Nanobody designs against a Streptomyces DUF2000 protein

A glutamate sits in a loop between an alanine-rich helix and a short strand, marking the binding site on this DUF2000 domain-containing protein from Streptomyces sp. NP160. Every structure here is a computed model of target and binder, and every binding outcome is a prediction.

Target sequence: MTDDSAPAPLTPPTERPTRVVLVLADDLGPAEAANAAAVLALSAALGPDALGRVGVDAEGRTDGAITRHPVPVLRAGRVELADLHARAAAVAEVRSVAFGEVARRSRTHTAYLEDLRRTPSEADPAVGVLLVGAQNRVRALTKRFALFGS

Starting nanobody: QVQLVESGGGSVQAGGSLRLSCAASGRTFSTYNMAWFRQAPGKERENVAVIFAGNGNTYYAESVKGRFTISRDNAKNTVYLQMNSLKPEDTAVYYCAAQDSRYSGWKYSSWYDYWGQGTQVTVSS

Co-folded model of the target and the binder:
Amino acid sequence: MTDDSAPAPLTPPTERPTRVVLVLADDLGPAEAANAAAVLALSAALGPDALGRVGVDAEGRTDGAITRHPVPVLRAGRVELADLHARAAAVAEVRSVAFGEVARRSRTHTAYLEDLRRTPSEADPAVGVLLVGAQNRVRALTKRFALFGS
Amino acid sequence: QVQLVESGGGSVQAGGSLRLSCAASGRTFSTYNMAWFRQAPGKERENVAVIFAGNGNTYYAESVKGRFTISRDNAKNTVYLQMNSLKPEDTAVYYCAAQDSRYSGWKYSSWYDYWGQGTQVTVSS
Repeated sequence: MTDDSAPAPLTPPTERPTRVVLVLADDLGPAEAANAAAVLALSAALGPDALGRVGVDAEGRTDGAITRHPVPVLRAGRVELADLHARAAAVAEVRSVAFGEVARRSRTHTAYLEDLRRTPSEADPAVGVLLVGAQNRVRALTKRFALFGS
Repeated sequence: QVQLVESGGGSVQAGGSLRLSCAASGRTFSTYNMAWFRQAPGKERENVAVIFAGNGNTYYAESVKGRFTISRDNAKNTVYLQMNSLKPEDTAVYYCAAQDSRYSGWKYSSWYDYWGQGTQVTVSS
């Protein structure tokens, strides 16, 4: 009916809690990890439903909305990251976004596309993966990973 | 931009087969995960099958496993849905959809950026 023309929300309905998790390669330095996390978050395109309410400080001034999802940042080895992204593809209710070494080192999107075309898959390992989806599924995929930097 | 056009729909008796095609135009087809969705009257649009760019892995809704096969031909910019052993419950409008290949996840229609107009499939008992 009329609701069939509306897309499903980026996050699952309220009766199934949503979880957002970043997993970064454990060999990244602090600047590299910060960049990977930022790029992944922007690339996830979670949409306005991910934003929280505007905050008000003790003096009545308002802040801009920030994401309403906690985003734990976990660590994994490079092989485990590639495996994580592949396993997420089999889970219908979980979306993953991968960020690879070619993308990380490229200065422009055009350079990235040119380099990627020449790069075999094994030479473009993931340096980070973002997962979003049903909480129980995301937890199952990520429960074995420790906090980044731990 | 990617434009998607479905074809191959029609009427068939239960137990029959149909092959749907989705022709893509515009930007590089090979970088998109392609999916089929369907919507029966009074029901929500549901994922039927997805084929991932790159490795070509496929996943299916439980209700169609073993009966439907998704495939792609990057040279022709076309994705297919072979539907065998059709049942009246398969009656729906079938839609082709595309998402950027850096994503996984395939259940929800909101995860897809480009859509065709749909093609009707009717299975009579």

Numbering runs sequentially along each chain, without an antibody scheme. The starting binder lays CDR3 along the target's Ala92 to Ala98, largely through backbone hydrogen bonds, while CDR2 rests on the helix at Ala89 and Ala90. Each design mutates the parent, meaning the best binder so far.

With Y108R in place, predicted binding falls sharply. The binder's Tyr108, in CDR3, only grazes the target's Pro12 and Glu93. An arginine might pair with that glutamate, but the variant has no reliable pose, and the contacts do not explain the drop.

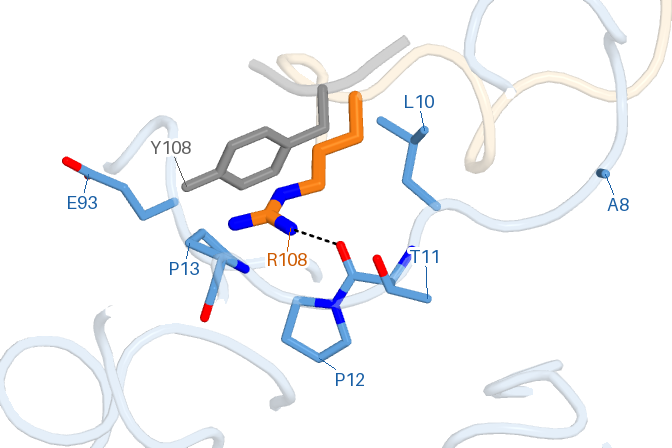
Y108R near the target's Pro12 and Glu93, with the old side chain gray, the new one orange and target residues blue. In every panel, a dashed line is a polar contact in that particular model; a bond that most other predictions lack is treated as absent in the text.

After K107P, the binder is predicted to hold the target far more loosely than the parent does. Its Lys107 packs against the target's Ala92 and Glu93, forming a backbone hydrogen bond with the first and a salt bridge with the second. The variant cannot be placed with confidence. Proline lacks an amide hydrogen and restricts the backbone, so it may distort this part of CDR3.

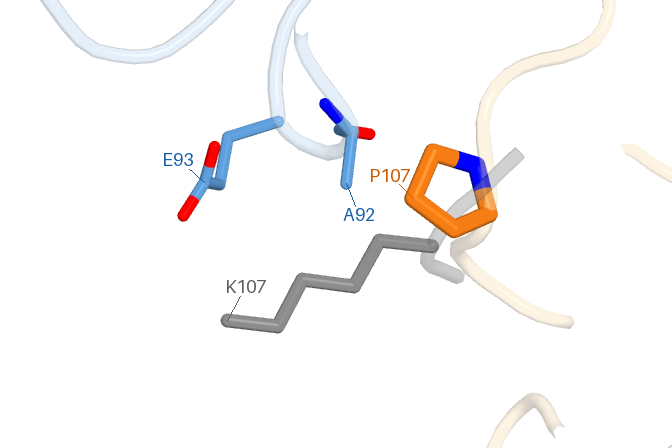
K107P overlaid on the parent's pose, beside the target's Ala92 and Glu93.

With Y59D and S104I in place, modeled binding is much weaker than the parent's. The binder's Tyr59, in CDR2, covers the target's Ala89 and Ala90, while its Ser104, in CDR3, hydrogen-bonds to both backbone and side chain of the target's Ser96. No dependable pose emerges. Aspartate brings charge to a nonpolar patch and isoleucine replaces a small hydroxyl with bulk, so either could be responsible.

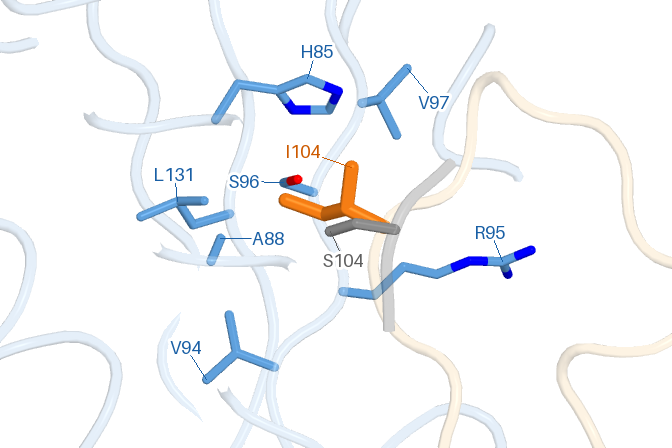
S104I overlaid on the parent's pose, near the target's Val94, Arg95, Ser96 and Val97.

The R102L variant is predicted to bind much more weakly, and its placement is uncertain. The binder's Arg102 meets the target's Ala98 through a backbone hydrogen bond that leucine could also make, so the contacts leave the loss unexplained.

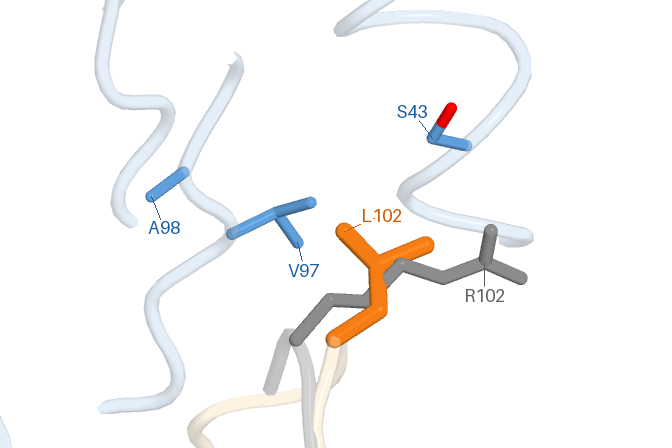
R102L overlaid on the parent's pose, near the target's Ser43, Val97 and Ala98.

The Y59W variant's computed binding falls far short of the parent's. Tryptophan keeps an aromatic ring at the position facing the target's Ala89 and Ala90, yet no clear pose results. The larger ring may fit poorly against this helix.

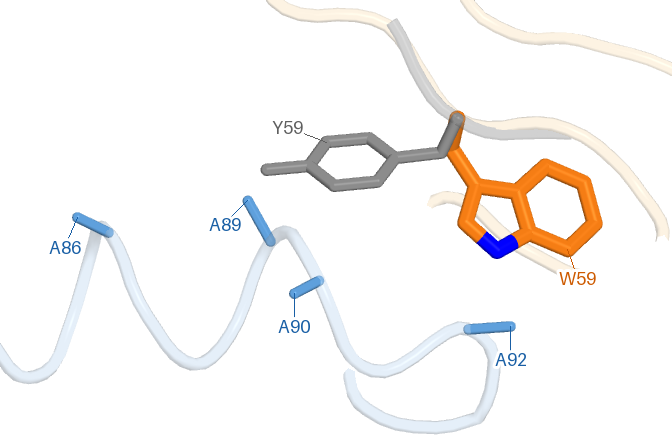
Y59W overlaid on the parent's pose, by the target's Ala86, Ala89, Ala90 and Ala92.

Following Y103T, the modeled complex is less stable. The binder's Tyr103 hydrogen-bonds to the backbone of the target's Ser43 and packs against Ser43, Ala44, Arg95 and Val97. Threonine is probably too short to span these two segments, and the variant's pose is unresolved.

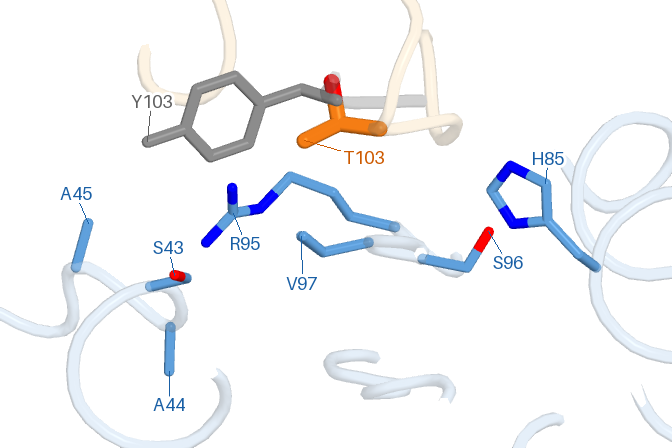
Y103T among the target's Ser43, Ala44, Arg95 and Val97.

With Q99E in place, predicted binding drops steeply. The binder's Gln99, early in CDR3, just brushes the target's Arg95. Glutamate looks like a natural partner for arginine, but the model finds no convincing pose, and the contacts offer no reason.

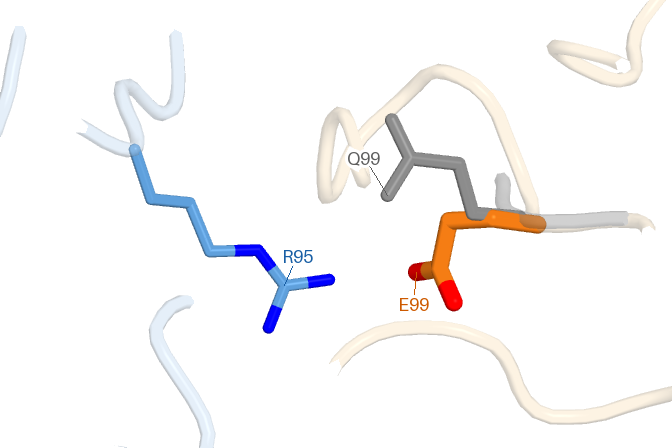
Q99E overlaid on the parent's pose, near the target's Arg95.

After G54N, the binder is expected to hold on about as tightly as the parent. The pose shifts, but neither glycine nor asparagine at this CDR2 position keeps contact with the target. The mutation is not kept.

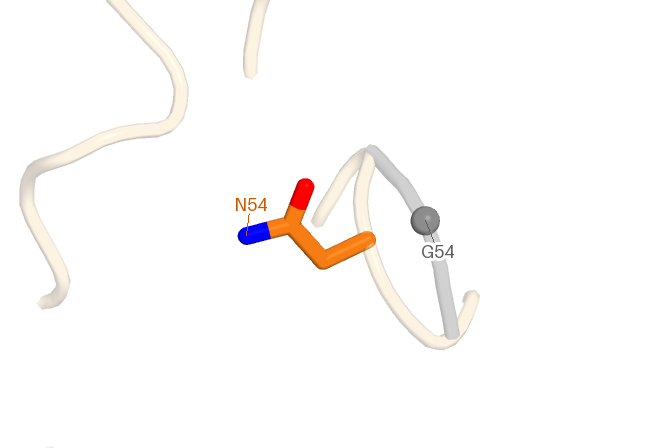
G54N, with no target residue close enough to be drawn.

With S109I in place, predicted binding is about the same as the parent's. Neither residue at this CDR3 position touches the target consistently, so the added hydrophobic surface apparently finds no partner. The parent stays.

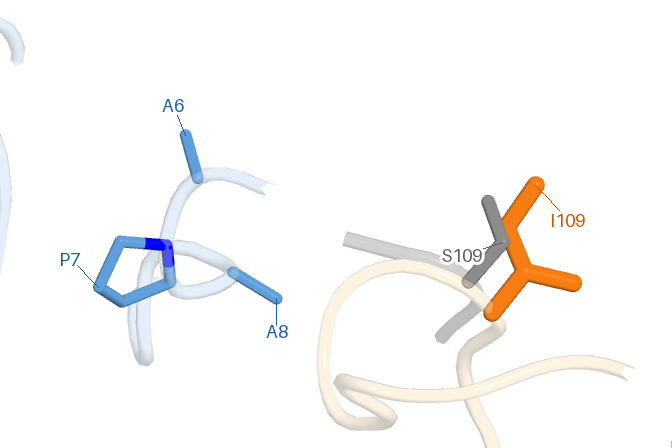
S109I with the target's Ala6, Pro7 and Ala8.

All told, the variant with Y103M and S109M is predicted to bind more weakly. It has no trustworthy pose. Methionine lacks the ring and hydroxyl that the binder's Tyr103 presents around the target's Ser43. That is the likelier cause, since position 109 tolerates isoleucine, though neither methionine is tested alone.

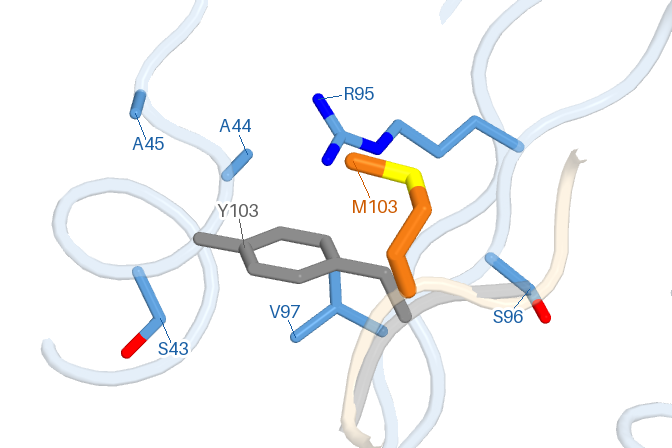
Y103M overlaid on the parent's pose, near the target's Ser43, Ala44, Arg95 and Val97.

The variant with Y103G and G105R greatly underperforms the parent in predicted binding. It removes the tyrosine's packing and puts a long side chain where the binder's Gly105 pairs with the backbone of the target's Val94. Lost packing, crowding or both could account for this, but the pose is too uncertain to tell.

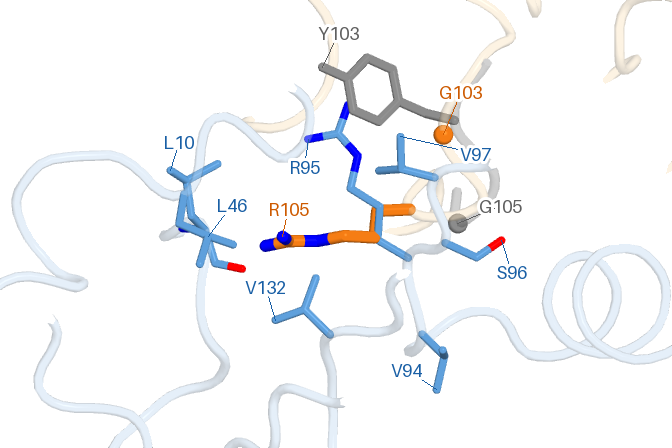
Y103G and G105R overlaid on the parent's pose, along the target's Val94 to Val97.

Following S109F and W111E, the complex is computed to be far less stable, with no settled pose. The binder's Ser109 has no regular partner, but its Trp111 packs across the target's Glu93, Val94 and Arg95 and hydrogen-bonds with Leu10 and Arg95. Trading that ring for an acid near Glu93 is the more plausible cause, although the pair is not separated.

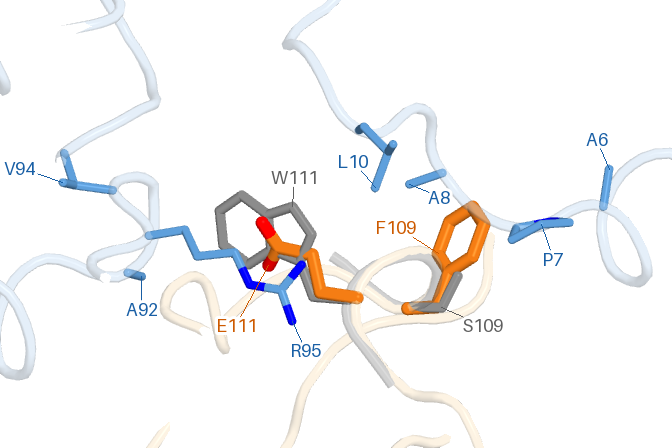
W111E and S109F overlaid on the parent's pose, near the target's Leu10, Val94 and Arg95.

With Q99R and K107G in place, predicted binding rises greatly. This is surprising, because the binder's Arg99 sits near the like charge of the target's Arg95, and its Gly107 gives up the salt bridge and backbone bond, only skimming the target's Ala92 and Glu93. The pose shifts, however. The binder's Trp106 gains packing on the target's Ala90 and Val91 and a backbone hydrogen bond with Glu93, while the binder's Tyr103 loses its bond to Ser43 and its packing on Arg95 and Val97. Glycine's flexibility may let the loop reseat, but neither mutation can be credited alone. Both pass into the new parent.

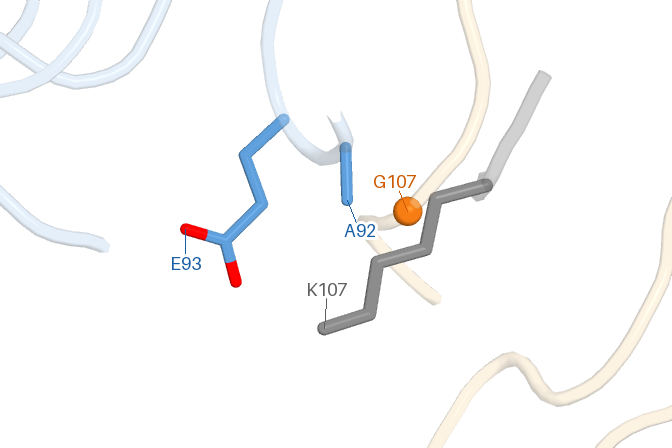
K107G beside the target's Ala92 and Glu93.

After G105N and Y108R, the binder's predicted grip is far looser than the new parent's. In that parent, Gly105 lies lightly against the target's Val94 and Arg95, and Tyr108 packs on the target's Glu15 and Glu93. Asparagine may crowd the strand, but without a firm pose this design cannot distinguish the two mutations.

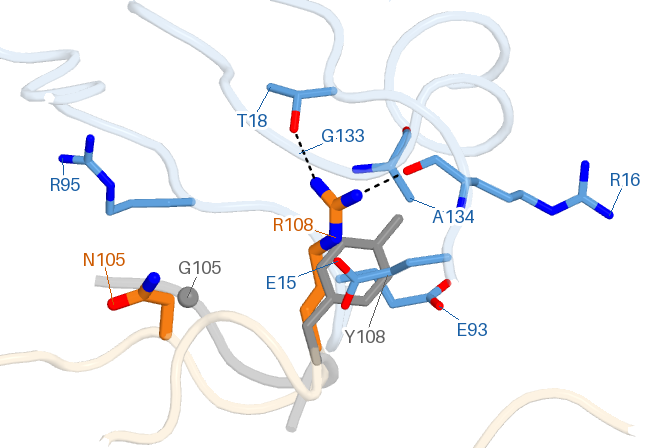
Y108R and G105N near the target's Glu15, Glu93 and Arg95.

With Y108N in place, computed binding is much weaker than the parent's. Asparagine loses the packing on the target's Glu15 and Glu93 and only grazes Ala92, probably for lack of reach. The pose moves, breaking the hydrogen bonds from the binder's Trp106 to Glu93 and from its Ser110 to Glu15. New packing on the target's Pro7 and Ala45 evidently does not compensate.

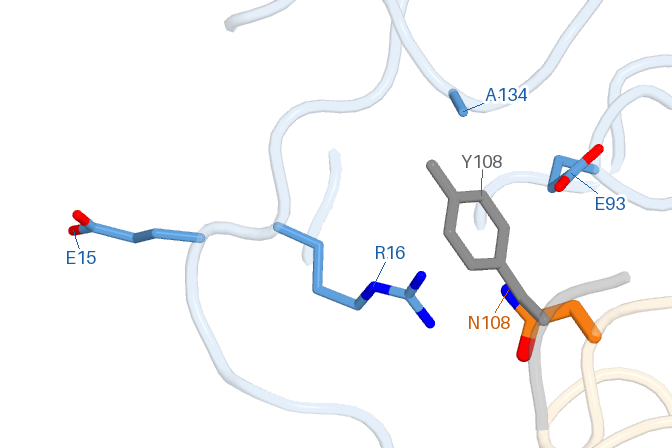
Y108N near the target's Glu15, Arg16, Glu93 and Ala134.

The Y108R variant of the current parent is predicted to bind more strongly. Arginine keeps the packing on the target's Glu15 and Glu93, reaches Ala134, hydrogen-bonds to Thr18 and the Arg16 backbone, and forms a salt bridge with Glu93. A long, positive side chain suits this acidic, polar patch. The same mutation does badly in the starting binder, so it presumably needs the shifted pose or the removal of the neighboring Lys107. The result also points to G105N as the liability in the earlier pair. Y108R joins the parent.

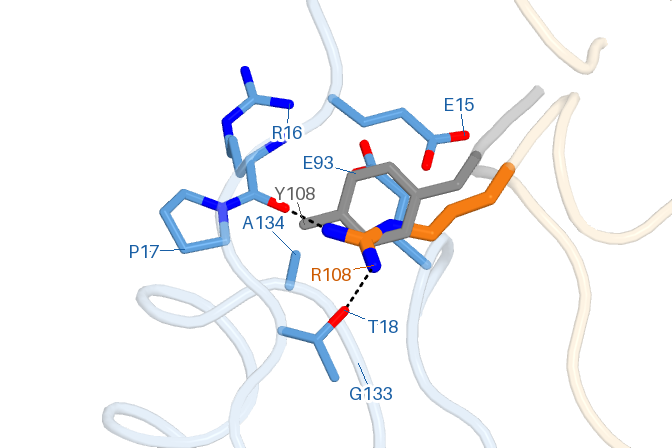
Y108R among the target's Glu15, Arg16, Thr18, Glu93 and Ala134.

The variant with Y59K and S109R roughly matches the parent in predicted binding. The binder's Lys59 only brushes the target's Ala89, and its Trp106 loses contacts with Ala89, Ala90 and Val91. In exchange, the binder's Arg109 makes a backbone hydrogen bond to the target's Glu15, its Arg108 bonds to the Gly133 backbone, and its Tyr103 packs on Arg95 again. Gains and losses seem to cancel, and neither mutation is kept.

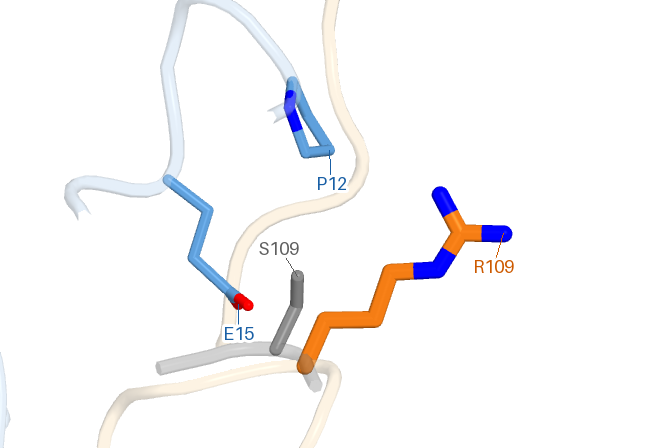
S109R near the target's Pro12 and Glu15.

The best design overall carries Q99R, K107G and Y108R. It has a confidently modeled interface and is predicted to bind far better than the starting nanobody.

Final sequence: QVQLVESGGGSVQAGGSLRLSCAASGRTFSTYNMAWFRQAPGKERENVAVIFAGNGNTYYAESVKGRFTISRDNAKNTVYLQMNSLKPEDTAVYYCAARDSRYSGWGRSSWYDYWGQGTQVTVSS

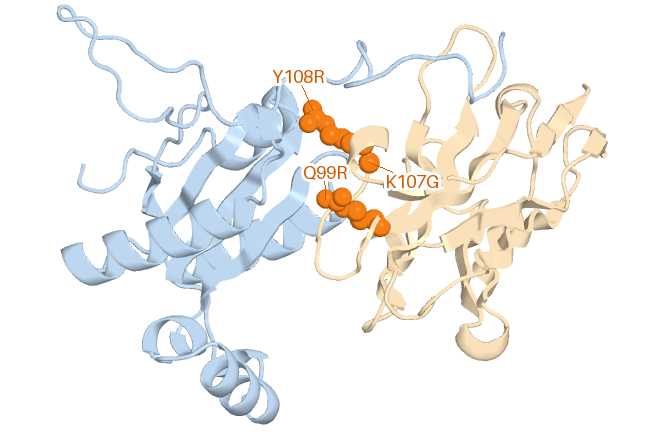
The final complex, with the target pale blue, the binder pale orange and the mutated side chains as orange spheres.

The predictions favor a CDR3 that wraps the target's Glu93. The binder's Trp106 lays a large ring over the target's Ala89 to Ala92, and its Trp111 covers Glu93 to Arg95. Position 108 does best with arginine reaching Glu93, Glu15 and Thr18, provided Arg99 and Gly107 accompany it. Small hydroxyl residues suit binder positions 104 and 110, which hydrogen-bond to the target's Ser96 and Glu15. The binder's Tyr59 covers the helix alanines, and its framework Glu44 rests on the target's Thr14.

The models also favor keeping the binder's Arg102, Tyr103 and Gly105, while positions 54 and 109 look tolerant. They disfavor proline at 107, glutamate at 99 and tryptophan at 59 in the starting binder, and a short residue such as asparagine at 108 in the shifted pose.